The target is a DUF4411 family protein: MTALVSYSIDTSSIIHARRRAYPPDIFPSLWDRIEGLIQEHTLVATEEVLHELERQDDEIYRWASRQTEMFIPIDREIQPIVSGILLQHPNLIDVRRNRSGADPFVIALAIHRGSTVVTQEVPTNHPSRPHIPDVCAAVSIPCINILQLIREQGWSI

The starting minibinder is: QSKEHFETMLAGFDLYARYYDAGDYRRAREVAEALVARMKAAGDDKLHRKAQDQLRMVIRAAQ

In silico complex, binder last:
């Protein structure tokens, strides 16, 4: 597929990029470009990511809330995909290890849209303790991190 | 060498953030110090100040 590449981003990537790696007061032009991808519908997230941001960081949640075209609601087309992921990979969600409840929705959105997942998680290579990259590999969804996303866009700042 | 310099800088800030968020403040500080020195040697005043800001953040966090 040589058409537009699109991305489904997880909570960890937004927090990693905005809080630590590239804070917007230090890297404002990078965030302008990220917002451009959002406005183009190239970078999206499941609405579950917005809910997690609300619980984790007030400033990032306020910024995310202003990205009105970024968050995709959970609907009848997404729900069966989420259920299938959880049937095959039940340990993707593990609240005792502080695992994100949004992770299966991030992957399901990418499956539904034919897009690439963006996550800061690293593979465990253990089927009993899967992270997002492990599940993406199992379901043949490309999975990259924020640095790789920036490289794919060819930005210079 | 501006493209290679830019990509090295982005990878450095990414690595800093990963050590910082893992609580490995010693390694995060080492990365930040290397970024400061590299940006100064390259004459990149803007990125030099950005690296200095990140260094201050981790020094504060480690205390």
């Amino acid at each position: 597929m040589t058409a537009l590449v699109s991305y489904s981003i997880d909570t960890s990537s937004i927090i990693h990029a905005r809080r630590r790696a590239y804070p917007p007061d230090i890297f404002p032009s990078l965030w302008d470009r990220i917002e451009g991808l959002i406005q183009e519908h190239t970078l999206v997230a499941t609405e579950e990511v917005l809910h997690e941001l609300e619980r984790q960081d007030d400033e990032i949640y306020r910024w995310a809330s202003r990205q009105t075209e970024m968050f995709i609601p959970i609907d009848r087309e997404i729900q069966p995909i989420v259920s299938g992921i959880l049937l095959q990979h039940p340990n993707l969600i593990d609240v005792r290890r502080n695992r994100s409840g949004a992770d299966p929705f991030v992957i399901a959105l990418a499956i539904h849209r034919g897009s690439t997942v963006v996550t800061q998680e690293v593979p465990t290579n253990h089927p009993s303790r899967p992270h997002i990259p492990d599940v993406c590999a199992a379901v043949s969804i490309p999975c990259i991190n924020i640095l790789q996303l920036i490289r794919e866009q060819g930005w210079s700042i | 060498q501006s493209k290679e310099h830019f990509e090295t800088m982005l990878a450095g800030f990414d690595l800093y953030a990963r050590y910082y968020d893992a609580g490995d403040y010693r390694r995060a500080r080492e990365v930040a110090e290397a970024l400061v020195a590299r940006m100064k040697a390259a004459g990149d005043d803007k990125l030099h100040r950005k690296a200095q800001d990140q260094l201050r953040m981790v020094i504060r966090a480690a205390q």

All structures and outcomes described here are computed rather than measured, and real binding may differ.

What happens if the starting binder takes Phe6Thr and Asp14Glu in helix 1, along with Lys50Gln in helix 3? The result is a predicted loss. Originally, Phe6 rests against the target's Ser156 and Ile157, Asp14 hydrogen-bonds to its His16, and Lys50 lies across its Ile26 and Phe27. With all three altered, the binder can no longer be placed reliably, and we cannot tell which replacement is responsible. The starting design remains the best design so far.

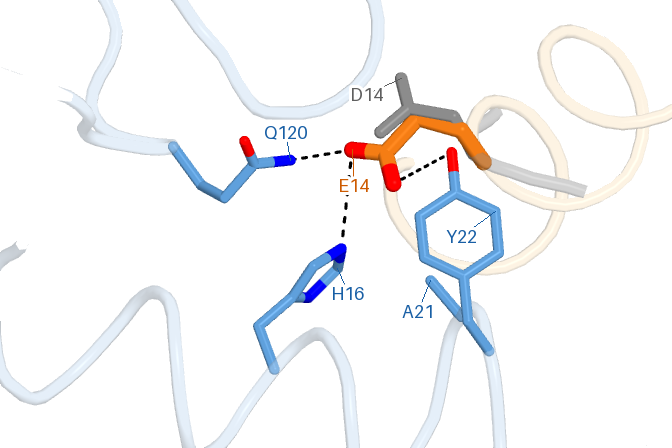
Asp14Glu, with the old side chain in gray, the new one in orange, and target residues His16, Ala21, Tyr22 and Gln120 in blue. Dashes in these pictures mark polar contacts in a single prediction; the text counts only contacts that most of the models share.

How does Leu10Gln, in helix 1, fare by itself? It is computed to be strongly unfavorable. Leu10 nestles against the target's Tyr22 and Ile150, and its backbone hydrogen-bonds to that tyrosine. With glutamine, no dependable binding position emerges. The two side chains are similar in size, so the likely trouble is a polar amide where the target offers a greasy surface.

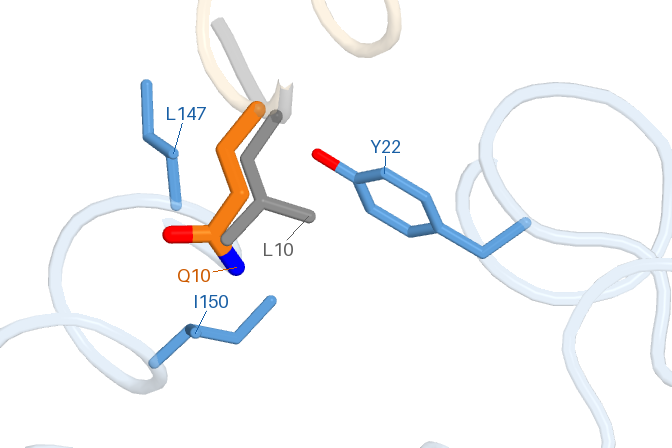
Leu10Gln, overlaid on the earlier pose, beside target residues Tyr22, Leu147 and Ile150.

What about Phe6Asn, Leu10Val and Lys50Phe together? This design brings a large predicted gain. Asn6 still touches target Ser156 and adds a hydrogen bond to the backbone of target Ile157. Val10 keeps the backbone hydrogen bond to target Tyr22 and sits among the target's Leu147, Ile150 and Ile157. Phe50 covers target Pro23 as well as Ile26 and Phe27, and the binder's Leu47 now reaches that phenylalanine too.

An aromatic ring plausibly suits this nonpolar loop better than a charged lysine does, although the credit cannot be divided among the replacements. All three are carried forward in the new best design so far.

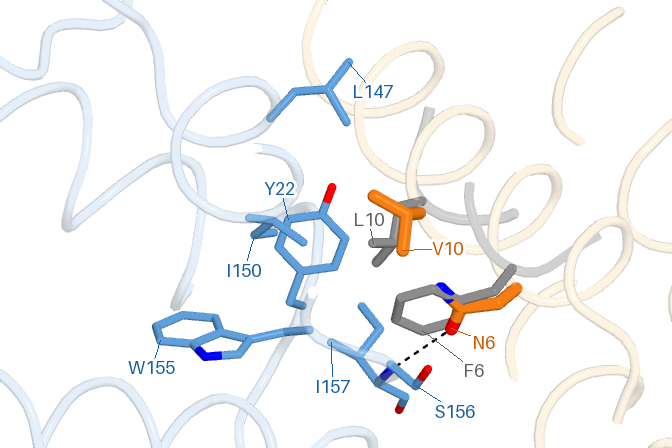
Leu10Val and Phe6Asn with target residues Tyr22, Leu147, Ile150, Trp155, Ser156 and Ile157.

Where do Met9Phe and Arg18Leu in helix 1, plus Phe50Pro, take that design? They lead to a large predicted loss, and the binder sits differently on the target. Met9 had touched the target's Phe27 and Ile157, but neither Phe9 nor Pro50 holds a lasting contact. Arg18 had only grazed the target's His16 and Gln120, whereas Leu18 lies against its Leu147, Arg151 and Trp155. Proline removes the aromatic ring and may distort helix 3, which could contribute to the shift.

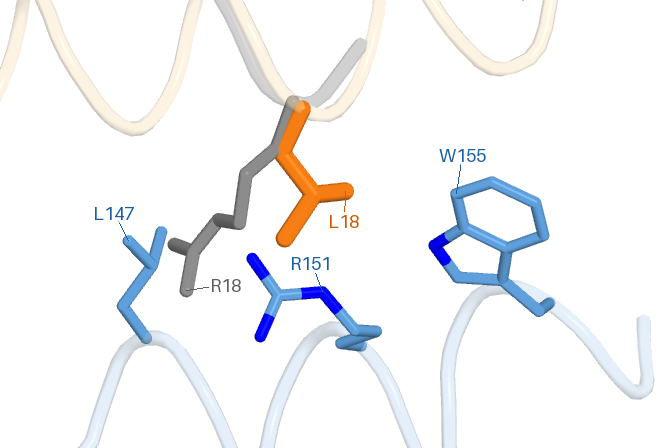
Arg18Leu, with the earlier binder superimposed on this design, near target residues Leu147, Arg151 and Trp155.

What would you expect from Val10Arg, combined with Ala34Leu and Met39Phe in helix 2? The set is computed to be highly unfavorable, and the binder's placement becomes uncertain. Neither helix 2 position had a regular partner on the target, while Val10 sat in a hydrophobic cluster. A long, charged arginine probably fits that cluster poorly, in keeping with the glutamine result, though the bulkier helix 2 residues might also disturb the binder's own fold.

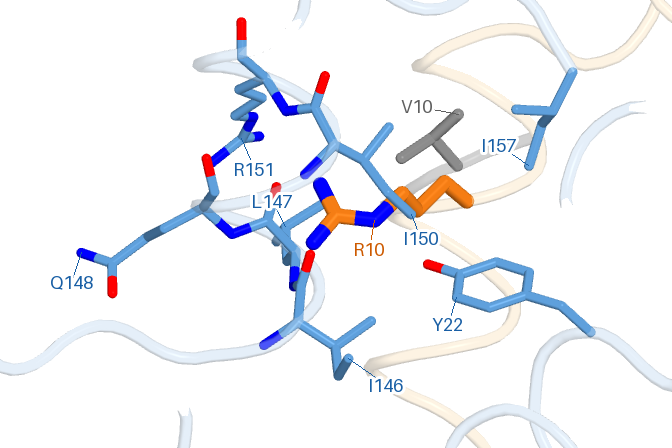
Val10Arg, overlaid on the earlier pose, among target residues including Tyr22, Leu147, Ile150 and Ile157.

How do Lys3Arg and Tyr20Phe in helix 1 play out alongside Asp44Glu in a loop? The predicted loss is large, and no convincing complex forms. Of the original residues, only Tyr20 consistently touches the target, leaning on its Arg20. Phenylalanine keeps the ring but lacks the hydroxyl, which might matter beside a charged group. Still, all three replacements are chemically mild, and the contacts do not explain an effect of this size.

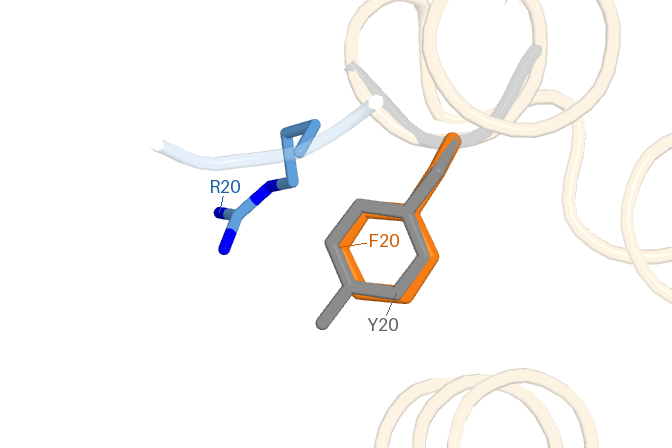
The binder's Tyr20Phe, overlaid on the earlier pose, next to the target's Arg20.

What follows from Asn6Tyr and Ala11Ile in helix 1, with Lys46Arg in helix 3? A large predicted loss follows, though the binder stays docked. Tyr6 touches the target's Ser156 and Ile157, and its hydrogen bond goes to the backbone of target Trp155 instead of Ile157. Ile11 presses on target Leu147, which alanine had only brushed. Arg46 keeps lysine's hydrogen bond to the backbone of target Ile26 but gives up the packing against it, and the binder's Val10 loses target Ile150. The larger side chains may be nudging the interface out of its close fit.

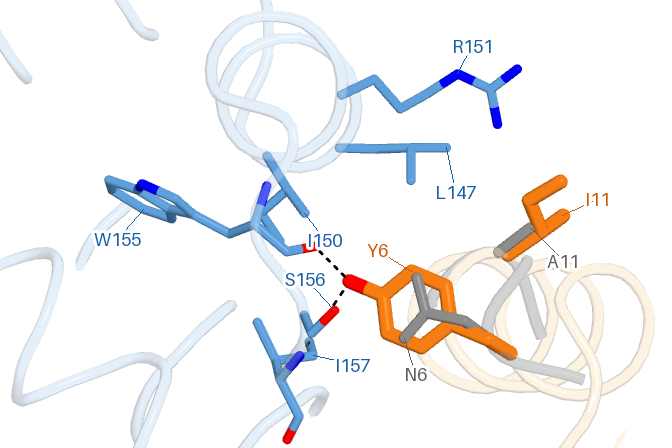
Asn6Tyr and Ala11Ile with target residues including Leu147, Trp155, Ser156 and Ile157.

And if the replacements are Glu7Arg in helix 1, Tyr20Leu and Lys46Leu? These are computed to be very unfavorable, leaving the binder without a clear resting place. Glu7 had formed a salt bridge with target Arg151, so arginine there would set like charges side by side. Meanwhile, the leucines remove the ring beside target Arg20 and the amine available to the backbone of target Ile26. Any of these changes could account for the result.

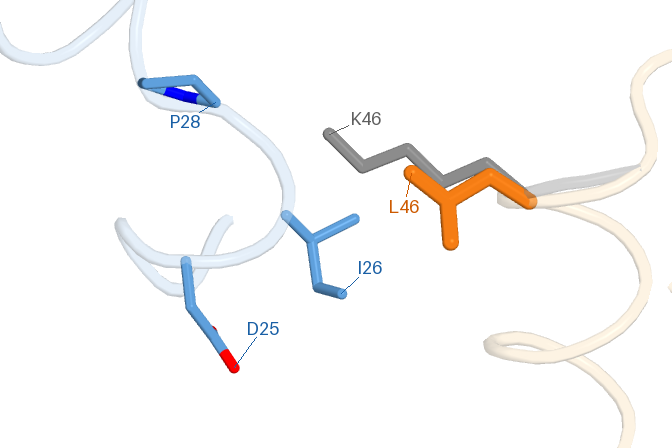
Lys46Leu, overlaid on the earlier pose, by target residues Asp25, Ile26 and Pro28.

How does the binder respond to Asn6Phe and Phe13Leu in helix 1, together with Phe50Gln? It suffers a large predicted loss, and its position on the target is unresolved. Phe13 and Phe50 had both met target Phe27, approaching from different helices. Leucine and glutamine take away both rings, which probably weakens that patch, while phenylalanine at position 6 cannot make asparagine's side-chain hydrogen bonds.

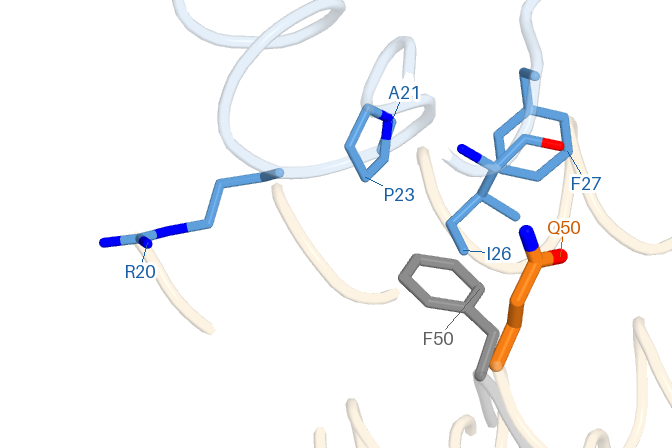
Phe50Gln, overlaid on the earlier pose, facing target residues including Pro23, Ile26 and Phe27.

What comes of Phe13Leu, Ala17Lys and Asp21Leu, all along one face of helix 1? The combination is computed to be strongly unfavorable, with no trustworthy docking. Beforehand, Phe13 touches target Phe27, Ala17 tucks against the target's Arg20 and Ala21, and Asp21 pairs with that arginine. The design removes a negative partner from target Arg20 and puts a positive lysine nearby. That looks like a poor electrostatic match, but the missing ring at position 13 may matter too.

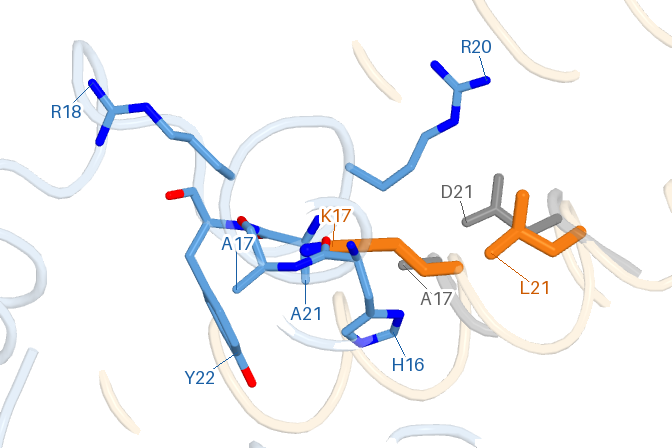
The binder's Ala17Lys and Asp21Leu, overlaid on the earlier pose, with target residues including His16, Arg20, Ala21 and Tyr22.

What do Ala17Trp, Asp21Ala and Lys46Tyr do? They produce a large predicted loss, and the binder finds no well-defined site. Tryptophan puts the bulkiest side chain where a methyl group had sat against the target's helix, and alanine at position 21 cannot form the salt bridge with target Arg20. Tyrosine also displaces the flexible lysine that had reached target Ile26. Crowding and lost polar contacts are both reasonable explanations.

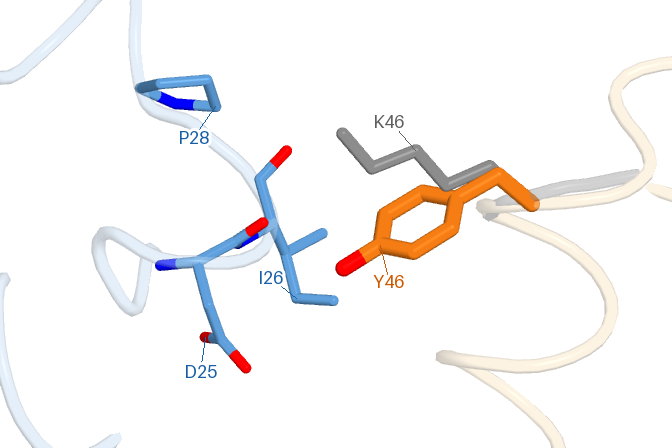
Lys46Tyr, overlaid on the earlier pose, alongside target residues Asp25, Ile26 and Pro28.

Where does a design with Asn6Tyr, Glu7His and Lys46Arg land? It is computed to be highly unfavorable, and the arrangement of the two proteins is left in doubt. Histidine is mostly neutral and would not reproduce Glu7's salt bridge with target Arg151. Yet the other two replacements have already appeared together in a large predicted loss, so we cannot assign this one to the salt bridge.

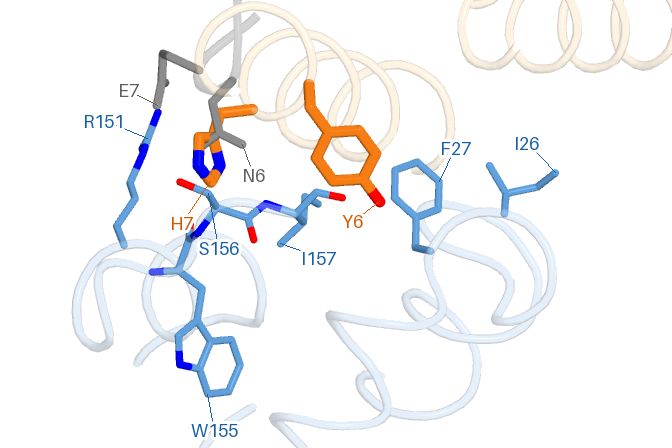
Asn6Tyr and Glu7His, overlaid on the earlier pose, with target residues including Arg151, Trp155, Ser156 and Ile157.

What, then, does Asn6Tyr do alone? It is enough for a large predicted loss. Asparagine had touched target Ser156 and hydrogen-bonded to the backbone of target Ile157, whereas the tyrosine design cannot be positioned with confidence. This end of the target chain seems to prefer a compact polar side chain to a large ring. Tyr6 could therefore explain much of the loss in both earlier designs that contain it.

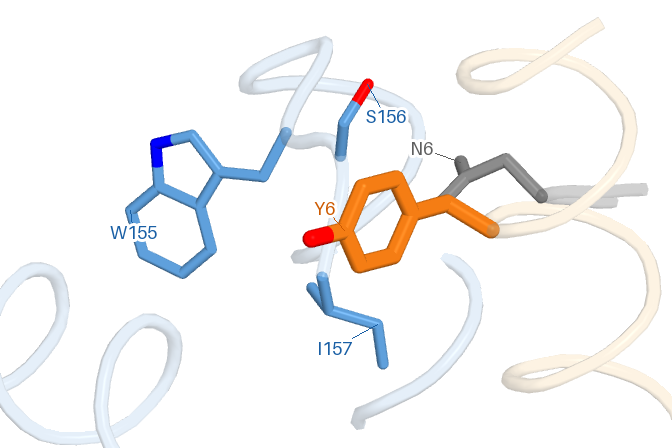
Asn6Tyr, overlaid on the earlier pose, beside target residues Trp155, Ser156 and Ile157.

How about Asp14Leu as a single replacement? This is computed to be very unfavorable. Asp14 hydrogen-bonds to target His16 and also touches target Leu147, and with leucine the binder has no settled placement. Although leucine might suit the nonpolar neighbor, its side chain offers the histidine no hydrogen bond. The polar interaction appears to be the more valuable of the two.

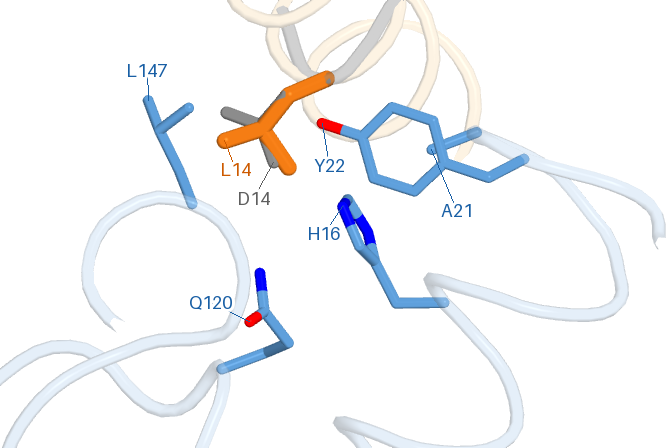
Asp14Leu, overlaid on the earlier pose, amid target residues His16, Ala21, Tyr22, Gln120 and Leu147.

What if Glu7Trp and Asp14Met are joined by Leu47Phe in helix 3? Again there is a large predicted loss, without a reliable complex. The design removes the acidic partners of both target Arg151 and target His16, and it enlarges the leucine that had met target Phe27. Methionine probably shares leucine's shortcoming at position 14, though its effect is not isolated here.

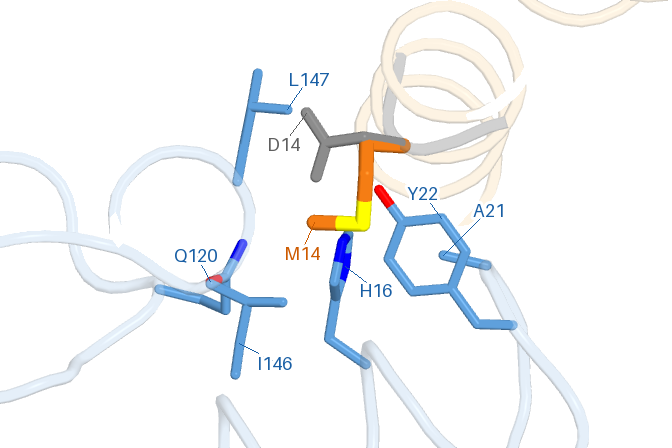
Asp14Met, overlaid on the earlier pose, with target residues including His16, Tyr22, Gln120 and Leu147.

What would you expect from Thr8Tyr, in helix 1? It gives a predicted gain. Neither threonine nor tyrosine keeps a regular contact with the target, but elsewhere the binder's Phe13 now meets target Tyr22. Threonine branches close to the backbone and is a relatively poor helix former, so replacing it may steady or subtly adjust helix 1. That is an inference, since no contact at position 8 explains the result. Tyr8 joins Asn6, Val10 and Phe50 in the best design so far.

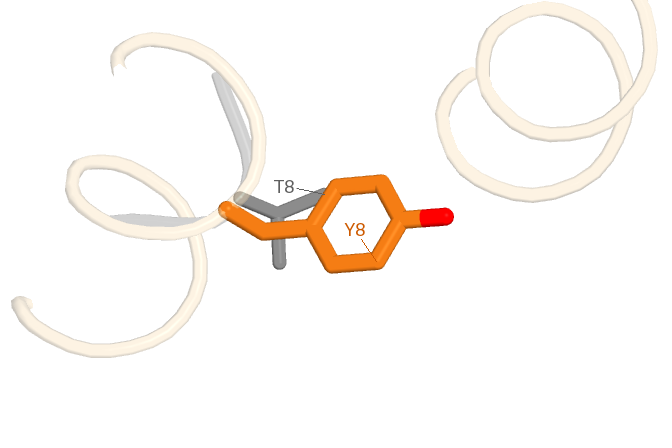
Thr8Tyr on the binder, with no target residue near enough to be drawn.

How does Ala17Tyr fare on this new background? The replacement is computed to be strongly unfavorable. Tyrosine keeps alanine's contacts with the target's Arg20 and Ala21 and adds its His16. However, the binder's Phe13 loses target Tyr22, its Tyr20 loses target Arg20, and its Lys46 loses the hydrogen bond to target Ile26. The ring probably acts as a wedge, touching more of the target locally while loosening the fit elsewhere.

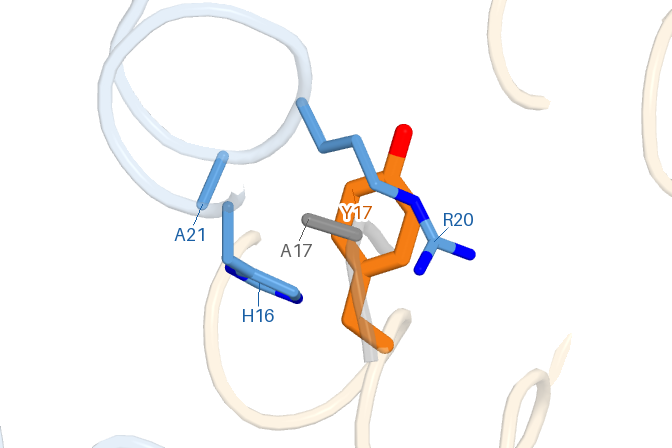
The binder's Ala17Tyr with target residues His16, Arg20 and Ala21.

What happens with Ala17Pro, Lys46Arg and Phe50His? The outcome is a predicted loss, though a milder one. Pro17 retains alanine's partners, perhaps because it is small, but the binder's Tyr20 parts from target Arg20. Arg46 again hydrogen-bonds to the backbone of target Ile26 without packing against that residue. His50 reaches the target's Ile26 and Phe27 but misses its Pro23. The smaller, more polar ring may cover the loop less well, and proline may strain helix 1.

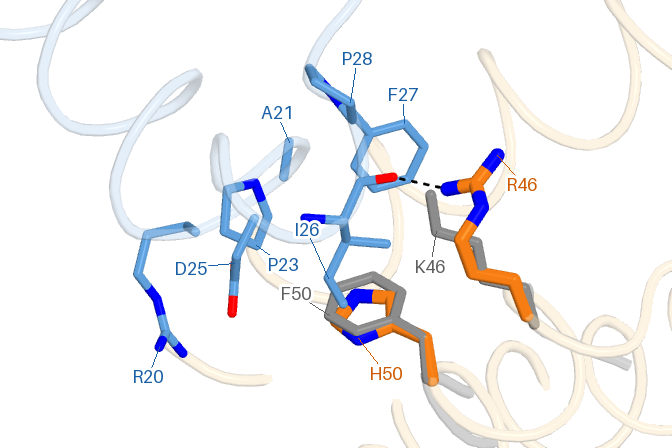
Phe50His and Lys46Arg near target residues including Pro23, Asp25, Ile26, Phe27 and Pro28.

And what does Arg18Tyr do? The prediction is essentially unchanged. In the best design so far, Arg18 rests against target His16, while tyrosine only skims the target's His16 and Val122. Giving up the charge and some contact at no clear cost suggests that this position lies at a tolerant edge of the interface. Arg18 is kept.

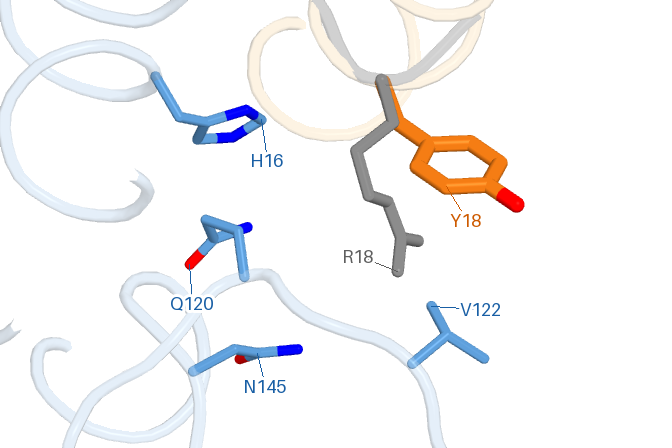
Arg18Tyr with target residues His16, Gln120, Val122 and Asn145.

The best design overall carries Phe6Asn, Thr8Tyr, Leu10Val and Lys50Phe, with a confidently modelled interface and a large predicted gain over the start: QSKEHNEYMVAGFDLYARYYDAGDYRRAREVAEALVARMKAAGDDKLHRFAQDQLRMVIRAAQ

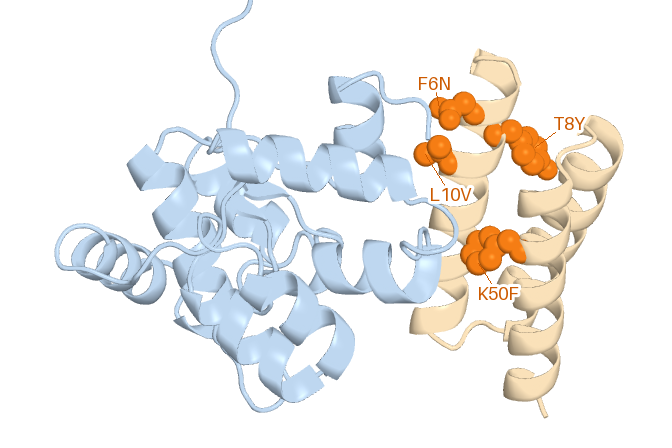
The whole final complex, with the target in pale blue, the binder in pale orange, and the side chains that differ from the start as orange spheres.

So what does this target want from a binder? The predictions favor nonpolar side chains on two patches. The binder's Val10 fits among the target's Leu147, Ile150 and Ile157, while its Met9, Phe13, Leu47 and Phe50 gather around target Phe27, with Phe50 extending over the target's Pro23 and Ile26.

Around these patches, the favored designs match polar groups to particular partners: Asn6 to the backbone at the end of the target chain, Glu7 to target Arg151, Asp14 to target His16, Asp21 and Tyr20 to target Arg20, and Lys46 to the backbone of target Ile26. They also keep a small alanine at binder position 17 and benefit, apparently indirectly, from tyrosine at position 8.

Single replacements argue most clearly against tyrosine at binder positions 6 and 17, polar glutamine at 10, and nonpolar leucine at 14. The case against removing the salt bridges, exchanging the rings at 13, 20 and 50, or putting proline in the helices rests on combined replacements and is less certain. Above all, the predictions favor keeping the whole interface closely fitted over adding a contact with a bulkier side chain.